The target is a bacterial 3-oxoacyl-[acyl-carrier protein] reductase: MNSFAGKVAIVTGASSGIGEATARILANRGATVVLAARREDDIAAHAGAIRAAGGKASHMRTDVADAGDVEAMVARTVATYGRLDIAVNNAGIGETVVPIVDMADADWDAVIDTNLRGNFLCLKHQARAMLAAGNGGAIVNVGSVNSFLGCAAFAHYCASKSAQIGLTSSASAELAPQGIRVNLVCPGIIDTPLHRRARTKFGDAVYDELIERRIHLKRAGQPDEIARAIAFLASDEASFITGTTLTADGGFHLTL

The starting design is a 64-residue minibinder: DDDDEEERNEKLAELYLFFRDDDDDDEREGGFDLFIAIIREKIKDYKQLRRFFKSLNKKLKERR

Backbone model:
Amino acid sequence: MNSFAGKVAIVTGASSGIGEATARILANRGATVVLAARREDDIAAHAGAIRAAGGKASHMRTDVADAGDVEAMVARTVATYGRLDIAVNNAGIGETVVPIVDMADADWDAVIDTNLRGNFLCLKHQARAMLAAGNGGAIVNVGSVNSFLGCAAFAHYCASKSAQIGLTSSASAELAPQGIRVNLVCPGIIDTPLHRRARTKFGDAVYDELIERRIHLKRAGQPDEIARAIAFLASDEASFITGTTLTADGGFHLTL
Amino acid sequence: DDDDEEERNEKLAELYLFFRDDDDDDEREGGFDLFIAIIREKIKDYKQLRRFFKSLNKKLKERR
């Protein structure tokens, strides 16, 4: 059975895109979902929409780079719903473009603090709650094809995404004996509202040519397509899958 | 040539700033995956990167 009935999930980075889609899909499949992000008004609206559609959701403003916020996010979830079964770690940033020799330490620190340290903090507290409850669990980290593909000017971003592979595999080795599976999804190019606004402002030709040339499936993916991959990894149908990296990129990382 | 590269760098800087200036940090990372793919395609070595970065910094100063 692929139902999440009776399960409690946290989704970080839930204000838009993959995180929002994941929260909605998990709730549609019976989970109680806590939406966490920095933009509280957005996650409040999304939680409200889930409830209006008959689902169960709440929200909590969370900066994953703030250890206190992360601890409170997990503690509040357990206090309110009695358990934590599923965690989806989707928060991240990619805000600076800078040659490695010109990269300020602060630019490096900001990306590492959110993308790697934040992922670690979430994993630590989520795993603690799952271990204390003794019901097992599933943790899905959301990375990027840039875990595998280097890009000039993005050394900090690529390093942070590559490190998720090691974090995921180490956590799997440690936690799987206690029934906690930990996996990584690496999305490719995903069609989001911001992506569409950029195409409206700057035109389609370069984007369409790149997608046609570099993506085997000849299109960008949709947030729901990644959310369904996440839901599969979080589900009992993935009971023998732990420690893996699942690439969901339409073939993008395989082109030269 | 130099004019073609300069025009490309100007357009890339405008695109970067469009993604960076969005106030939804969850959506900014998703938008950046397209920008990263474009940069990987268009910027082939350190010298091209330096010229792009100088163009970007000039544009940032002009926005102050």

The binder's second helix lies along a site with a polar end (target Ser15, Ser16, Lys161), a hydrophobic wall (Cys151, Phe154) and an arginine pair (Arg213, Arg214). Its first helix covers target Leu194 and Phe202, and its third meets the target loop around Pro99.

All structures and binding outcomes here are computed, not measured. Replacements are always in the binder, and three-letter names denote target residues unless marked otherwise.

## Design 1

Q: In helix 2, binder Phe35 touches Phe154, and binder Ile36 touches Asn146, Cys151, Phe154 and Tyr157. Do phenylalanine 35 to tyrosine and isoleucine 36 to methionine strengthen predicted binding?

A: Yes, stronger binding is predicted, and this becomes the parent sequence. Tyrosine adds Val97, while methionine keeps the same neighbors. Fuller packing may explain the gain, though either replacement could be responsible.

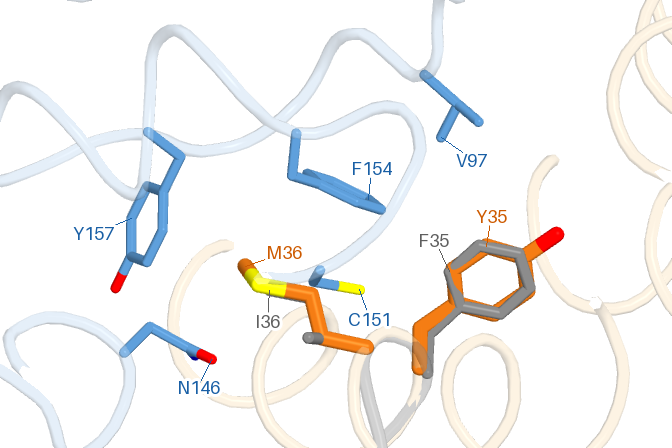
Phenylalanine 35 to tyrosine and isoleucine 36 to methionine appear with old side chains gray, new ones orange, and target residues, including Val97 and Phe154, blue. Throughout, dashed lines are the polar contacts of just the one model drawn; some don't hold up in repeat predictions, and the text doesn't count them.

## Design 2

Q: Binder Glu29 bonds with Gly92, Tyr157 and Lys161, while binder Met36 lines the hydrophobic wall. Are glutamate 29 to valine and methionine 36 to leucine predicted gain-of-affinity replacements?

A: No, they reduce predicted affinity. Leucine keeps methionine's contacts, but valine loses the hydrogen bonds and the Lys161 salt bridge, a plausible cost.

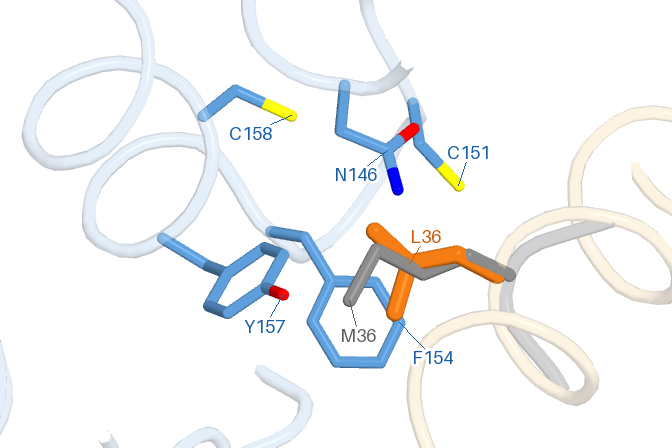
Methionine 36 to leucine is shown beside Cys151, Phe154 and Tyr157.

## Design 3

Q: Binder Phe32 rests on Gly94, Glu95 and Phe154, and binder Leu49, in helix 3, on Pro99. Are phenylalanine 32 to tyrosine and leucine 49 to valine expected to increase affinity?

A: No; a large decrease is expected. Valine retains Pro99, but tyrosine keeps only Gly94. Its hydroxyl may fit poorly here.

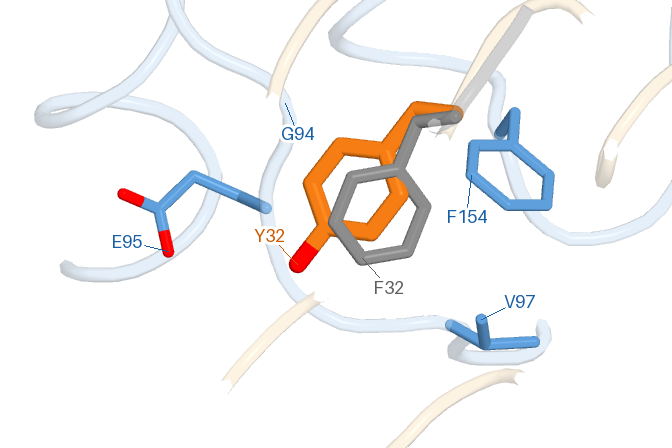
Phenylalanine 32 to tyrosine appears near Gly94, Glu95 and Phe154.

## Design 4

Q: Binder Glu14, in helix 1, touches Phe202; binder Phe53, in helix 3, covers Val98, Pro99 and Asp102. Would glutamate 14 to aspartate and phenylalanine 53 to valine help or hurt the modelled interaction?

A: Neither, really, so the parent sequence stays. Aspartate keeps Phe202 and valine only Pro99, suggesting the ring is dispensable.

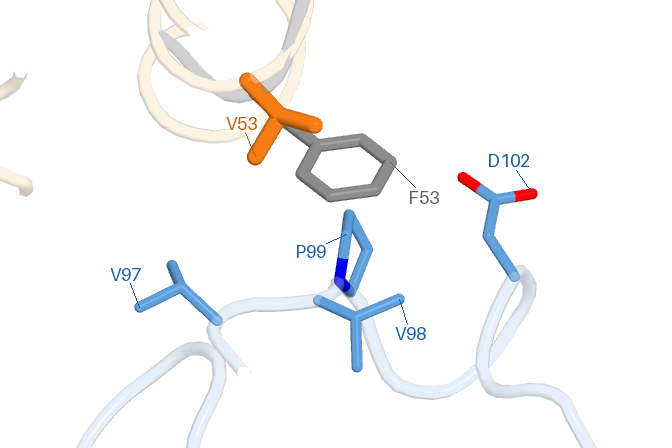
Phenylalanine 53 to valine appears beside Val98, Pro99 and Asp102.

## Design 5

Q: Binder Asp26, early in helix 2, touches Gly13 and hydrogen-bonds to Ala14 and Ser15. Does aspartate 26 to glutamate, with phenylalanine 53 to valine beside Pro99, strengthen predicted binding?

A: No; predicted binding roughly matches the parent sequence. Valine again holds Pro99. Glutamate loses the bonds to the target backbone but keeps Gly13 and a Ser15 hydrogen bond, which may suffice.

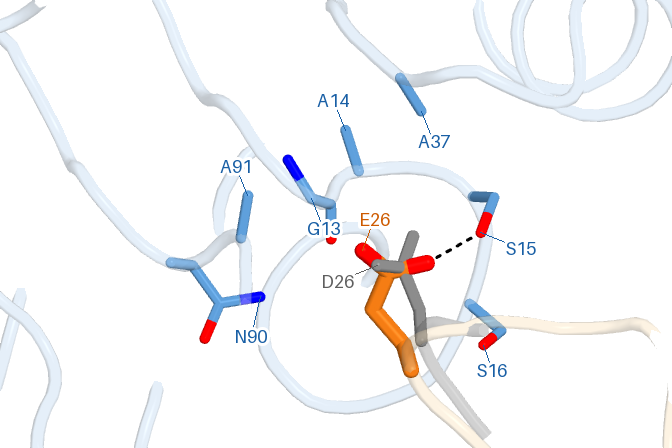
Aspartate 26 to glutamate is drawn with Gly13, Ala14 and Ser15.

## Design 6

Q: Binder Tyr35 touches Val97 and Phe154, and binder Leu56 also meets Val97. Are tyrosine 35 to proline and leucine 56 to isoleucine predicted gain-of-affinity replacements?

A: No, they sharply reduce predicted affinity. Isoleucine keeps Val97, but proline makes no lasting contact. Lacking a backbone amide hydrogen, it probably also distorts helix 2.

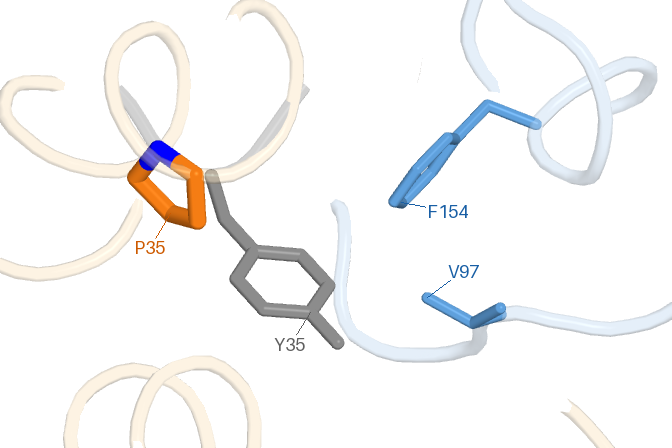
Tyrosine 35 to proline appears beside Val97 and Phe154.

## Design 7

Q: Binder Glu27 hydrogen-bonds to Ser16 and Leu194, and binder Ile39 touches Cys151. Are glutamate 27 to aspartate and isoleucine 39 to glutamate expected to increase affinity?

A: No; a large decrease is expected. The binder can no longer be placed reliably, so contacts cannot explain the result. Shorter reach at 27 or charge against the hydrophobic wall might contribute.

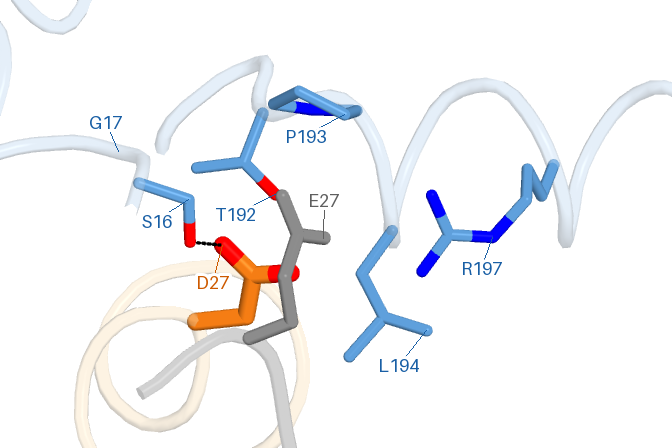
Glutamate 27 to aspartate is shown with Ser16, Leu194 and Arg197.

## Design 8

Q: Binder Asp26 bonds to Ala14 and Ser15, while binder Phe32 covers Gly94, Glu95 and Phe154. Would aspartate 26 to glutamine and phenylalanine 32 to arginine help or hurt the modelled interaction?

A: Hurt, badly. Glutamine only touches Gly13. Arginine hydrogen-bonds to the Gly94 backbone and keeps Phe154 but loses Glu95. Lost bonds at 26 and a lost ring at 32 could both matter.

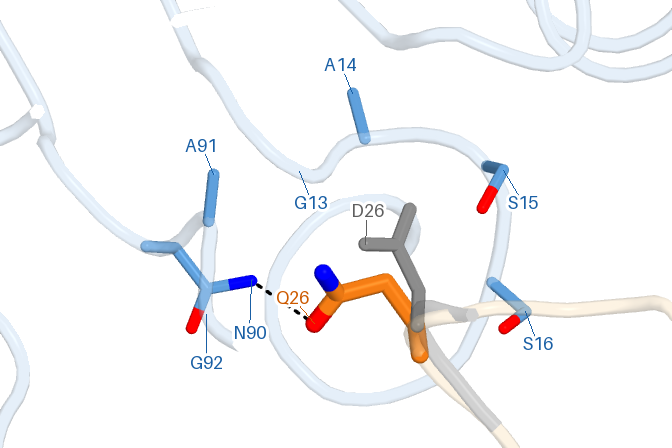
Aspartate 26 to glutamine appears near Gly13, Ala14 and Ser15.

## Design 9

Q: Binder Glu41 pairs with Arg213 and Arg214, and binder Leu49 touches Pro99. Do glutamate 41 to glutamine and leucine 49 to methionine strengthen predicted binding?

A: No, predicted binding weakens greatly. Glutamine trades the salt bridges for a hydrogen bond to Glu209, and methionine shifts to Ala152. The arginines probably prefer a charged partner.

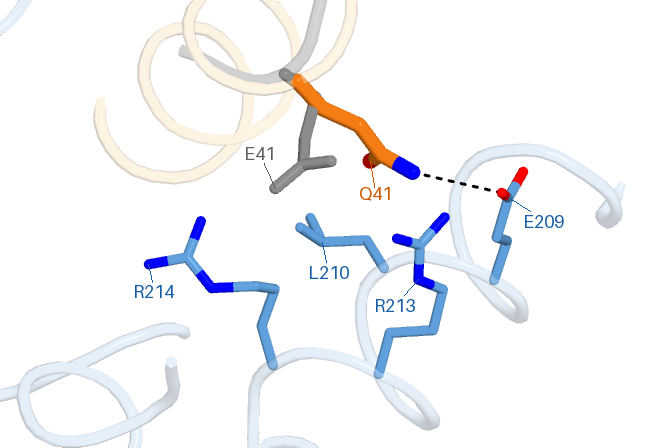
Glutamate 41 to glutamine is drawn with Glu209, Arg213 and Arg214.

## Design 10

Q: Binder Asp26 bonds to Ala14 and Ser15, and binder Glu29 pairs with Lys161. Are aspartate 26 to histidine and glutamate 29 to tyrosine predicted gain-of-affinity replacements?

A: No, they reduce predicted affinity. Histidine rests against Ser15 and Arg39 without hydrogen bonds, while tyrosine offers Lys161 a hydrogen bond but no charge. This polar end seems to favor acids.

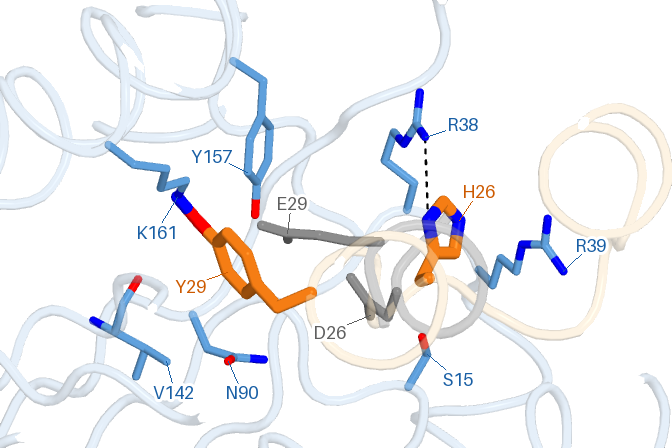
Aspartate 26 to histidine and glutamate 29 to tyrosine appear with Ser15, Arg39 and Lys161.

## Design 11

Q: Binder Phe18 spans Leu194, Arg197, Ala198, Lys201 and Phe202; binder Gly30's backbone bonds to His195. Are phenylalanine 18 to tryptophan and glycine 30 to histidine expected to increase affinity?

A: No; a decrease is expected. Tryptophan loses Leu194 and Ala198, and histidine exchanges the His195 bond for contact with target Ile18. Either may be too bulky.

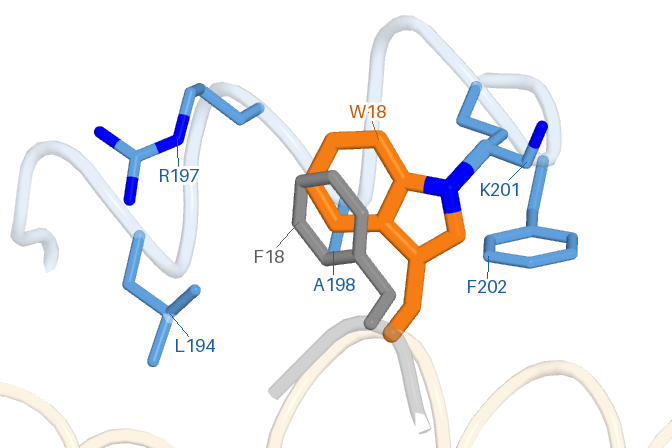
Phenylalanine 18 to tryptophan appears beside Leu194, Ala198 and Phe202.

## Design 12

Q: Binder Asp23, in a loop, bonds through its backbone to Arg39; binder Arg40 hydrogen-bonds to Asn146 and Gly150. Would aspartate 23 to lysine and arginine 40 to leucine help or hurt the modelled interaction?

A: Hurt. Lysine preserves the backbone bond, but leucine only touches Arg214. Its side chain cannot donate hydrogen bonds, which may explain the loss.

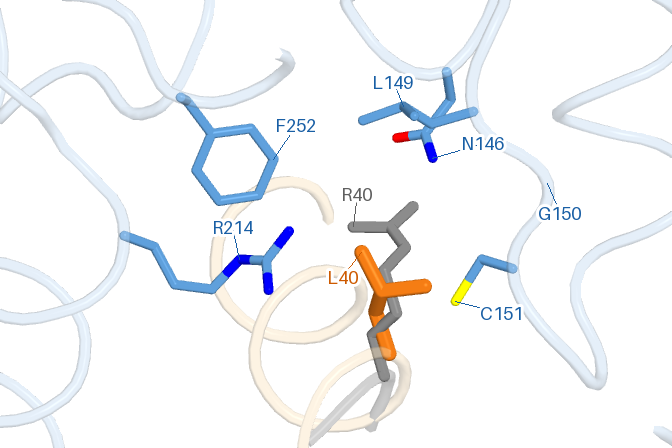
Arginine 40 to leucine is shown with Asn146, Gly150 and Arg214.

## Design 13

Q: Binder Gly30 bonds to His195, and binder Phe53 covers Val98, Pro99 and Asp102. Do glycine 30 to alanine and phenylalanine 53 to methionine strengthen predicted binding?

A: Yes, stronger binding is predicted, and both join the parent sequence. Alanine keeps the backbone bond and may steady the helix, while flexible methionine settles on Val97 and Pro99. Their contributions cannot be separated.

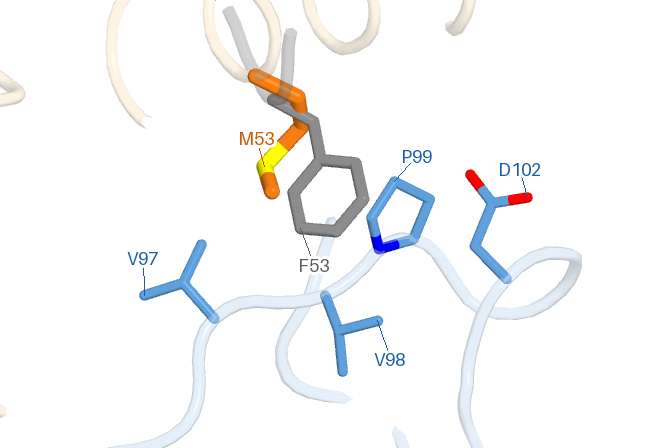
Phenylalanine 53 to methionine appears beside Val97 and Pro99.

## Design 14

Q: Binder Met36 touches Asn146, Cys151, Phe154 and Tyr157, and binder Ile38 touches Val206. Are methionine 36 to alanine and isoleucine 38 to phenylalanine predicted gain-of-affinity replacements?

A: No, they reduce predicted affinity. Phenylalanine adds Tyr207 and Leu210, but alanine loses Asn146 and Tyr157, possibly leaving a cavity.

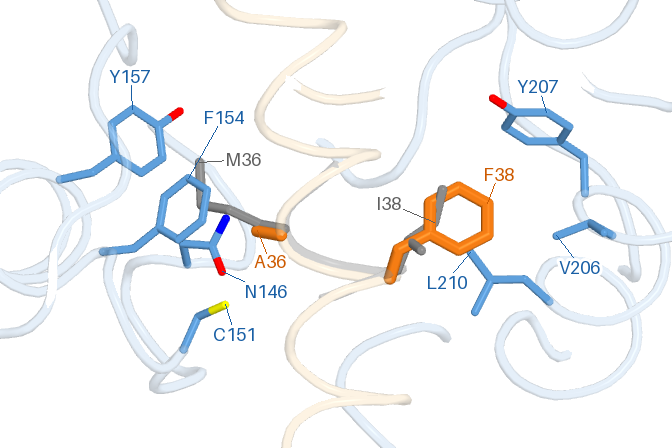
Methionine 36 to alanine and isoleucine 38 to phenylalanine appear with Phe154, Tyr157 and Tyr207.

## Design 15

Q: Binder Asp26 bonds to Ala14 and Ser15, and binder Ile38 meets Val206. Are aspartate 26 to glutamate and isoleucine 38 to leucine expected to increase affinity?

A: No; essentially no change is expected, and neither is kept. Glutamate holds Ser15 and leucine moves to Leu210, apparently an even hydrophobic trade.

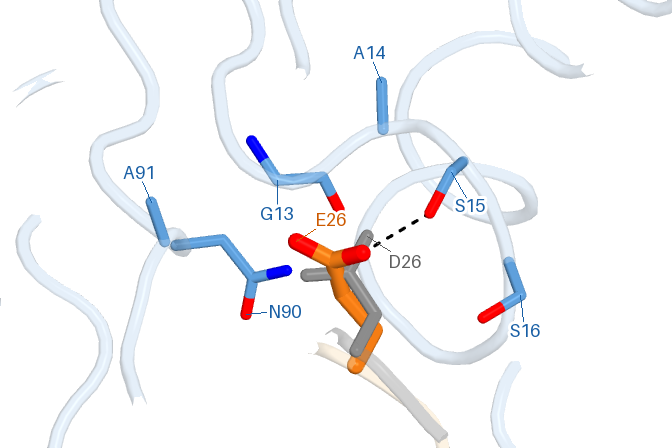
Aspartate 26 to glutamate is shown near Gly13 and Ser15.

## Design 16

Q: Binder Asp33 hydrogen-bonds to Ser144, Asn146 and Tyr157, and binder Asp26 to Ala14 and Ser15. Would aspartate 26 to glutamate and aspartate 33 to glutamate help or hurt the modelled interaction?

A: Help, and both enter the parent sequence. Position 26 again holds Ser15, while position 33 keeps its bonds and now also presses against Tyr157. That extra reach may matter, since earlier designs with glutamate 26 are neutral, but neither replacement is tested alone.

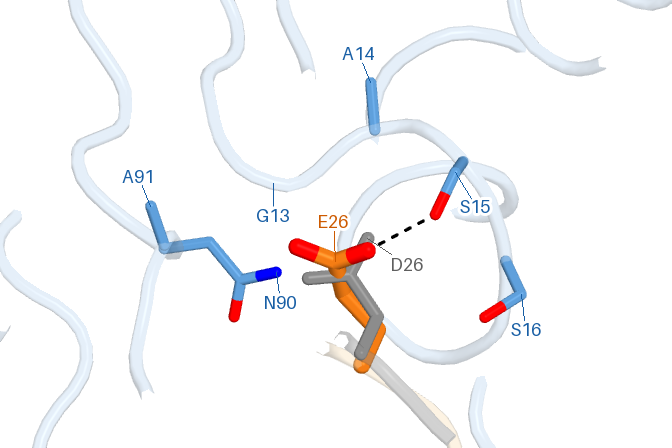
Aspartate 26 to glutamate appears with Gly13, Ser15 and Ser16.

## Design 17

Q: Binder Asp22, in the loop, touches Leu194 and pairs with Arg197; binder Arg40 bonds to Asn146 and Gly150. Do aspartate 22 to leucine and arginine 40 to lysine strengthen predicted binding?

A: No, predicted binding weakens. Leucine keeps Leu194 without the salt bridge. Lysine keeps Asn146 and touches Cys151 but loses Leu149 and Gly150. Either missing polar link could be costly.

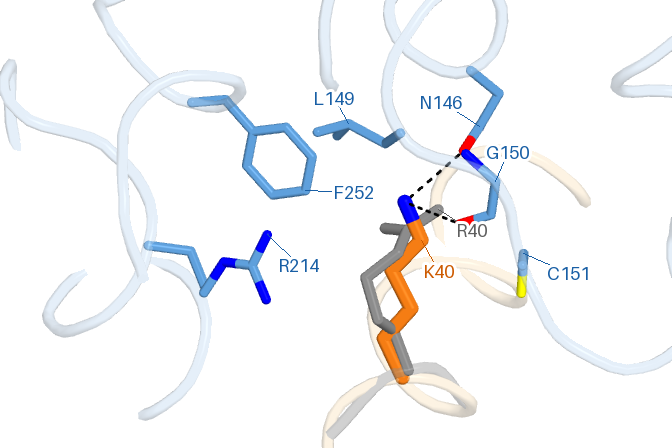
Arginine 40 to lysine is drawn with Asn146, Gly150 and Cys151.

## What this target wants

Design 16 is the best overall, predicted to bind far better than the start: DDDDEEERNEKLAELYLFFRDDDDDEEREAGFELYMAIIREKIKDYKQLRRFMKSLNKKLKERR

This binder carries the new residues Glu26, Ala30, Glu33, Tyr35, Met36 and Met53, and its interface is confidently modelled.

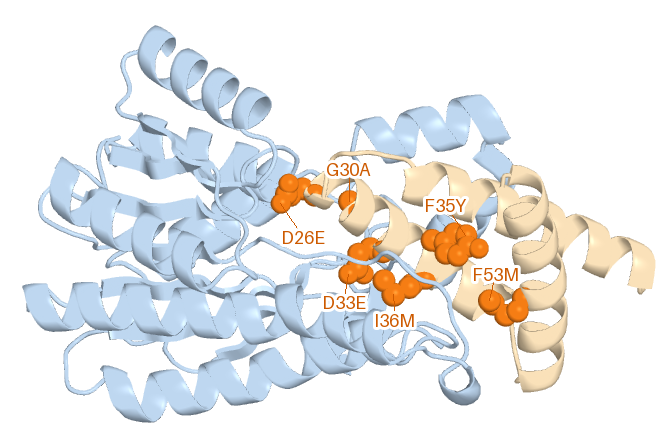
The final complex shows the target in pale blue, the binder in pale orange and the replaced side chains as orange spheres.

The predictions favor a second helix that carries most of the interface, with acids at binder positions 26, 29, 33 and 41 facing Ser15, Lys161, Tyr157 and the arginine pair, respectively. They also favor arginine at 40, where it reaches both Asn146 and Gly150.

For packing, they favor phenylalanine at 18 and 32, tyrosine at 35, methionine at 36 and a small alanine at 30. Position 53 accepts several hydrophobic shapes.

Because replacements come in pairs, the warnings are inferences: avoid proline within helix 2, extra bulk at 18, 30 or 32, a small residue at 36, charge at 39, shortening glutamate 27, and neutralizing the interface acids.